Side-chain replacements in a minibinder against a VapC family toxin

The binder covers a surface where a helix, several strands and nearby loops of the target meet, presenting hydrophobic side chains alongside polar and acidic ones. The target is a VapC family toxin of a type II toxin-antitoxin system from the Terrabacteria group. All structures and binding outcomes here are computed predictions, not measurements.

Target sequence: MAFYYVDSSALVKRYIRETGSAWVVSLFDPTLNNDVLISAITGVEIVAAIIRRGRGPSISTTDATAACFQFRSDLQSDYQVVELTDSIINSAMALAETYALRGYDAVQLATGCAINDLCTSNSLPPLTFVSADNELNAAAASEGLIVENPNSYP

Starting binder, 64 residues: MSKEEKIAYYKAEIAKYQKKLRAAEAKLAKDPGSEELKRLVRELKYKANRLFIGLIRVEIINPN

Backbone model:
């Protein structure tokens, strides 16, 4: 039973088989009772990533369409979707300035930090921040988050 | 209930279950083979986690 915040770079591995996919899928084992949190922007990022992969050689357009359908279904049952509050947006602007992050990466980090602050202020186990982006992970570690990178697993 | 009242409710319930959890963990540390205490610790962790998701939903997911 753990809290995971999953960035789009890691979550896409649930829908497109690549390095770390088995590890990402394992987070959703119902016997583990993990809670997986994502940003509201993650929906757009995952659909975009799947569709773009469907235009390339790695998966078919039919498989991309099926993956998007599965993702939309999972949004109803498997994810706690965190809204973009004014506080998160302001924090994201500061993080983008500090770490030179892309805008969406800054939003992912700000959201993870906001949730982790709620964890620690309520004496709960700290959040694990899950991302396959090395630059984002370095920033997350600098902010004091526990970080896992799915690319470290088969 | 107002947003502030919902937040106060969840924080109070989390604190209550965290206190119960710490007590159960201390008992389990003295009797680490107890399946009853292991089950109690798991149940208390689960309840605390459900209440925390409720707090997140009020604070961040549904901020009003």

The starting binder engages mainly through its second helix. Each variant is made from, and compared with, the best design so far, called the template.

1. E59I, in helix 2, is predicted to destabilize the complex. The glutamate lies against target L118, whereas the variant cannot be placed reliably on the target. Isoleucine branches close to the backbone and may fit this helical position poorly.

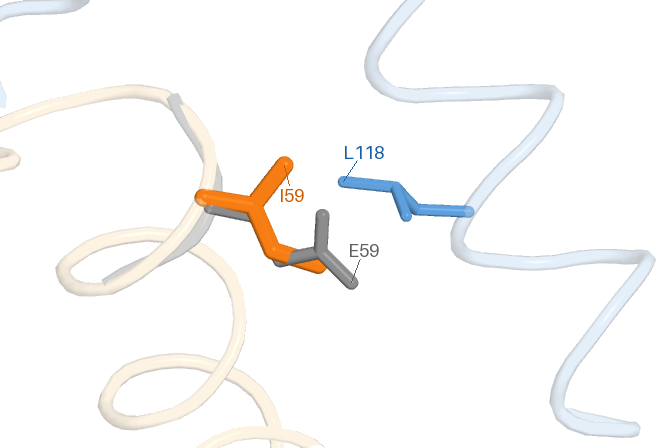
E59I beside target L118, with the old side chain gray, the new one orange and target residues blue. Each close-up shows one of several predicted models, with close polar atoms joined by dashes; some don't hold up in repeat predictions, and the text doesn't count them.

2. K11H, F52N and I60K together give lower predicted affinity. In the template, K11 in helix 1 only grazes target N122, while F52 sits among target F3, L118, C119 and L124, and I60 meets target V82 and L118. The variant has no dependable binding geometry. Putting polar groups against these hydrophobic residues is a likely cause, although no replacement is tested alone.

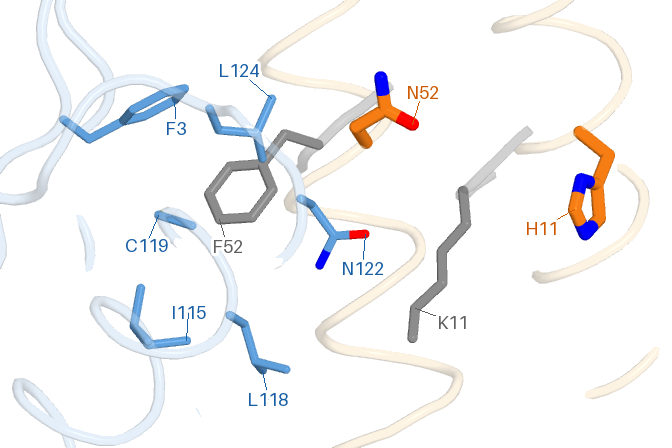
F52N and K11H with target F3, I115, L118, C119, N122 and L124.

3. N49Y, in helix 2, is inferior by the score. The asparagine rests on target F3, and with tyrosine the binder's placement becomes uncertain. There may be too little room for a ring.

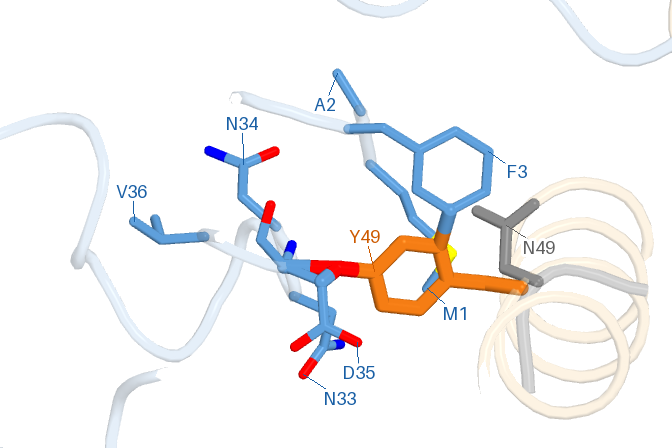
N49Y near target M1, F3, N33 and D35.

4. Q18I, Y46K and R50K leave predicted affinity about the same. In helix 1, I18 settles against target L124, which the glutamine only brushes. In helix 2, K46 keeps the tyrosine's contact with target M1, but K50 loses the arginine's salt bridge to target D35. A gain and a loss may cancel, and the template is unchanged.

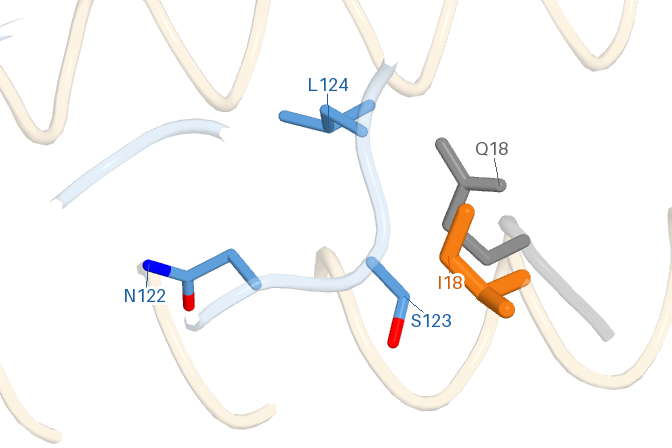
Q18I beside target N122, S123 and L124.

5. Q18V is predicted to stabilize the complex greatly, and this variant becomes the template. Like glutamine, valine only skims the target's N122, S123 and L124. The new contacts arise elsewhere: binder R22 hydrogen-bonds to the backbone of target S123, Y46 reaches target N33, and N49 reaches target M1. A compact nonpolar side chain may let the helices seat better.

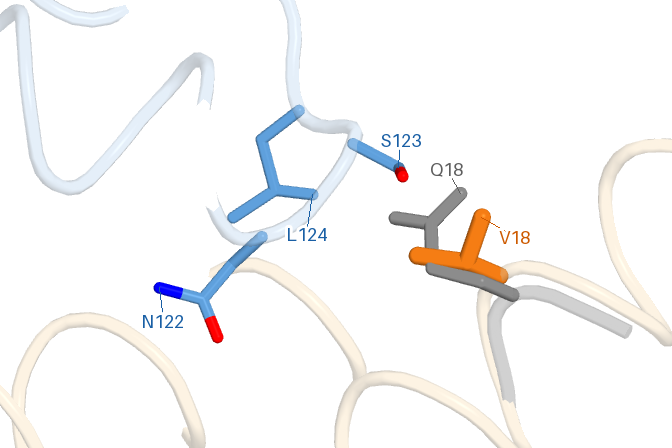
Q18V beside target N122, S123 and L124.

6. With N49S, predicted affinity is much lower. Serine still touches target F3 but no longer reaches target M1. Since tyrosine also fares poorly, the position seems to suit an intermediate size.

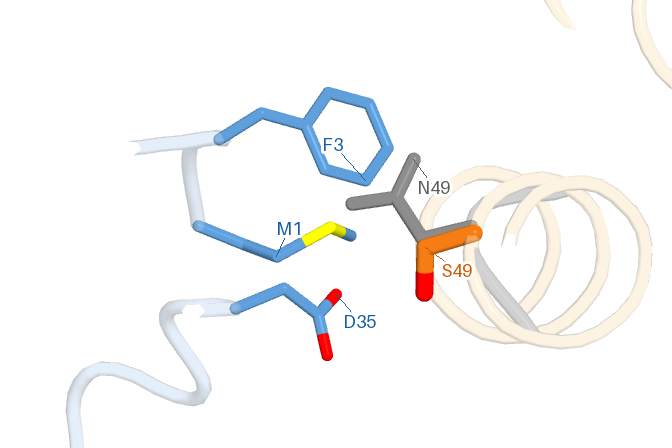
N49S with target M1, F3 and D35.

7. The combination of F52W, I56F and I61W, all in helix 2, is far inferior by the score. In the template, F52 occupies the hydrophobic patch around target F3 and L118, I56 contacts target L37, and I61 contacts target V82. No trustworthy arrangement emerges for the variant. Enlarging all three side chains plausibly crowds the interface, but their effects cannot be separated.

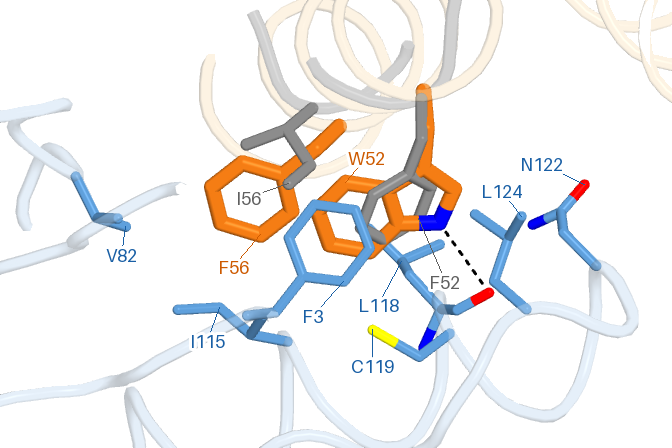
F52W and I56F among target F3, V82, I115, L118, C119 and L124.

8. E43S, L51Y and I61F give higher predicted affinity, and all three helix 2 replacements enter the template. Positions 43 and 51 make no lasting target contact before or after. F61 lies against target E83, where the isoleucine lay against target V82. Binder I14 gains contact with target N122, while N49 leaves target M1 and P63 leaves target T85. Only position 61 of the three touches the target, but that does not establish it as the cause.

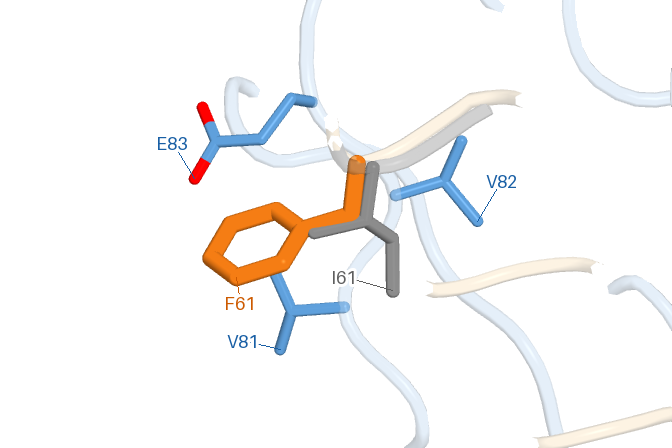
I61F beside target V81, V82 and E83.

9. I14N, in helix 1, is predicted to destabilize the complex severely. The isoleucine leans on target N122 and L124, and the variant has no reliable docked position. Asparagine probably removes nonpolar cover from this edge of the site, and it is also a poorer helix former.

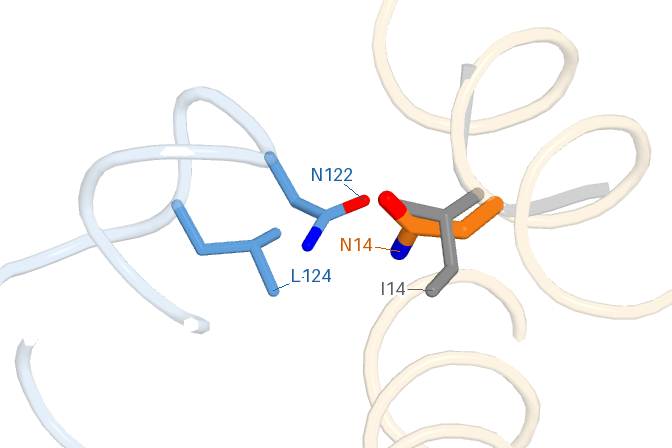
I14N beside target N122 and L124.

10. E59L is level with the template by the score and is not carried forward. Leucine keeps the contact with target L118, although I60 loses target I115 and L118, and F61 loses target E83. The charge at position 59 appears dispensable. Isoleucine's poorer result, on an earlier template, may therefore reflect its shape.

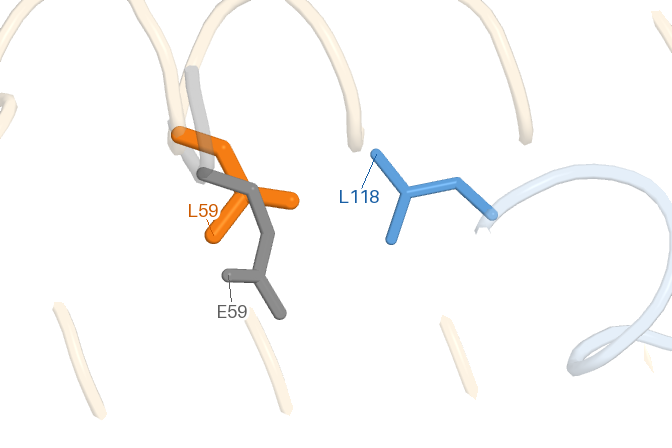
E59L beside target L118.

11. Predicted affinity is lower with I53M, in helix 2. Methionine retains the isoleucine's contacts with target D35 and Q80 and adds target F3, while binder K45 parts from target M1. The contacts do not clearly explain the result, though holding a flexible side chain in place may carry a cost.

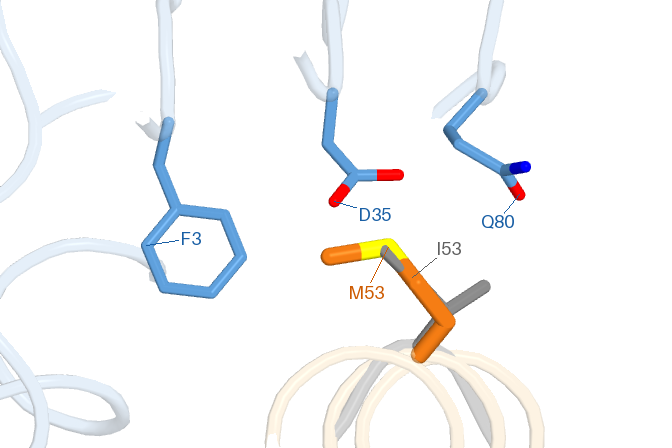
I53M with target F3, D35 and Q80.

12. F52Y is far inferior by the score. The phenylalanine nestles among target F3, I115, L118, C119 and L124, and adding just a hydroxyl leaves the binding mode unresolved. This hydrophobic patch probably offers the hydroxyl neither room nor a hydrogen-bond partner. A tight nonpolar fit would also agree with the results for variants carrying asparagine or tryptophan here.

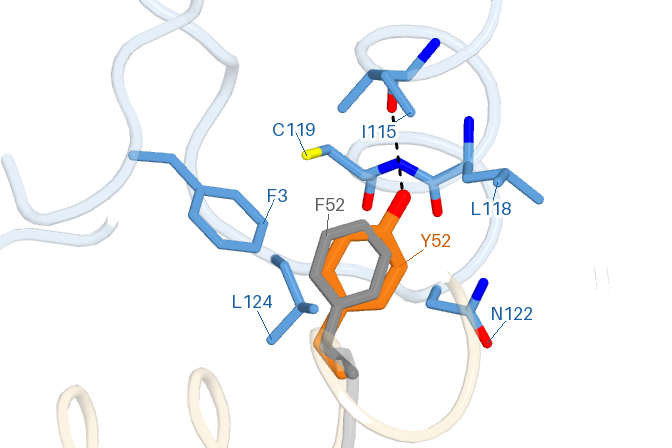
F52Y among target F3, I115, L118, C119, N122 and L124.

13. Y46S is predicted to destabilize the complex strongly. The tyrosine spans target M1 and N33, whereas serine scarcely reaches the first of these. Length may be what matters, since lysine keeps the contact with target M1 in variant 4, where the combined replacements are neutral.

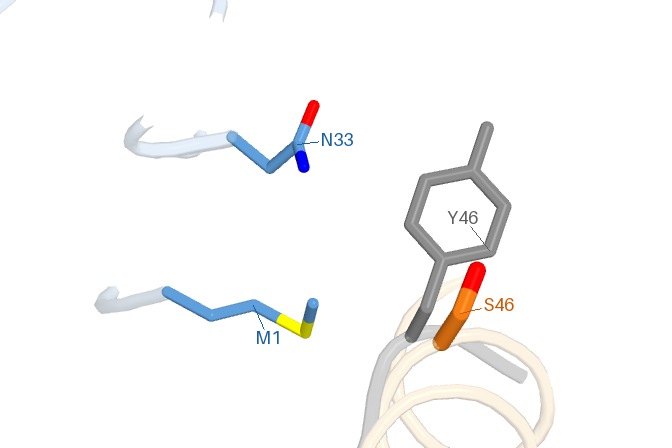
Y46S beside target M1 and N33.

14. I56A is superior by the score and joins the template. The isoleucine, which by this stage contacts target I115, gives way to an alanine that just brushes target L118. Around it, I53 gains target F3, L55 gains target L118, and F61 moves from target E83 to L37. Meanwhile I14 loses target N122 and I60 loses target V82. A small, helix-favoring residue may allow its neighbors to fit more closely.

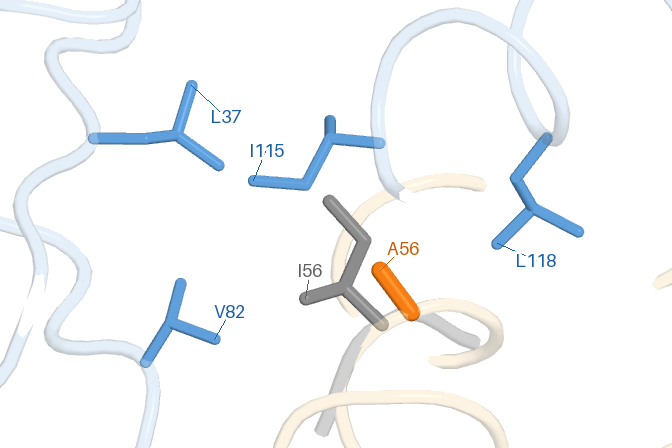
I56A with target L37, V82, I115 and L118.

15. R50M gives much lower predicted affinity. The salt bridge to target D35 disappears, and methionine finds no stable partner. F61 also loses target L37 and I115, though I14 regains target N122. The charge pair probably matters. Lysine lacks the bridge too in the neutral variant 4, but it keeps a positive charge, and the accompanying replacements may mask a cost.

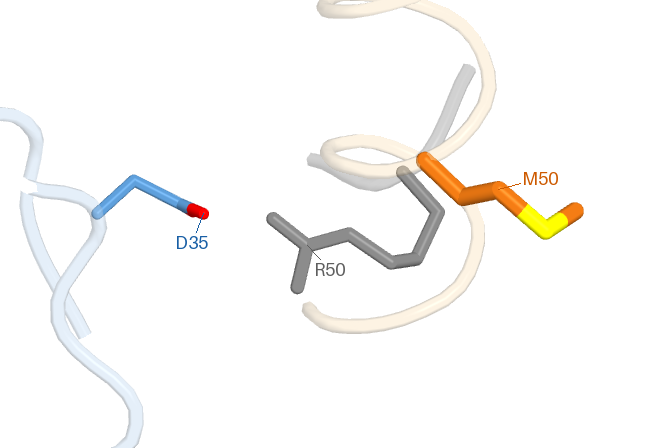
R50M beside target D35.

16. R22W, R42S and A48L together are inferior by the score. In helix 1, W22 exchanges the arginine's hydrogen bond to the backbone of target S123 for a glancing contact. In helix 2, position 42 stays at the fringe of target M1, and L48 presses on target L124, which alanine hardly reaches. V18 gains target S123, but I14 loses target L124 and E59 loses target L118. The missing hydrogen bond or displacement of binder I14 could be responsible, but neither is isolated.

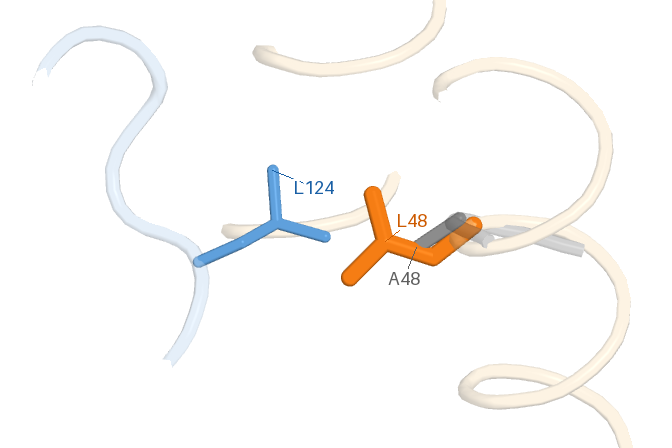
A48L beside target L124.

The best design overall is variant 14, which carries Q18V, E43S, L51Y, I56A and I61F. Its predicted affinity is far higher than that of the starting binder, and its interface is modelled with confidence.

Final binder: MSKEEKIAYYKAEIAKYVKKLRAAEAKLAKDPGSEELKRLVRSLKYKANRYFIGLARVEIFNPN

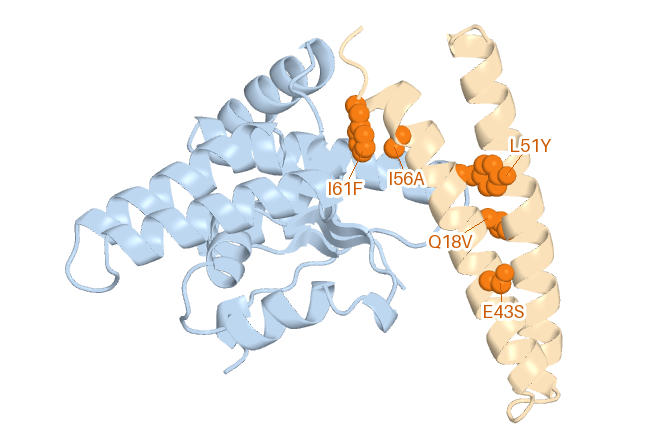
The whole final complex, with the target pale blue, the binder pale orange and side chains that differ from the start as orange spheres.

Against this target, the predictions favor a helix that sets phenylalanine at binder position 52 into the patch formed by target F3, I115, L118, C119 and L124. They prefer isoleucine to methionine at 53, and alanine to isoleucine at 56. Binder L55, I60 and F61 extend the nonpolar face over the target's helix and strands, although the evidence for F61 comes only from a combined variant. Position 59 accepts glutamate or leucine.

Around this core, the predictions favor arginine at 50 to pair with target D35, a long side chain such as tyrosine at 46 over target M1, and a medium-sized asparagine at 49 against target F3. On helix 1 they favor isoleucine at 14 and compact valine at 18 near target L124, with binder R22 hydrogen-bonding to the adjacent target backbone. They disfavor added polarity at binder positions 14 and 52, serine at 46 or 49, tyrosine at 49, uncharged methionine at 50, isoleucine at 59, and enlarging 52, 56 and 61 together.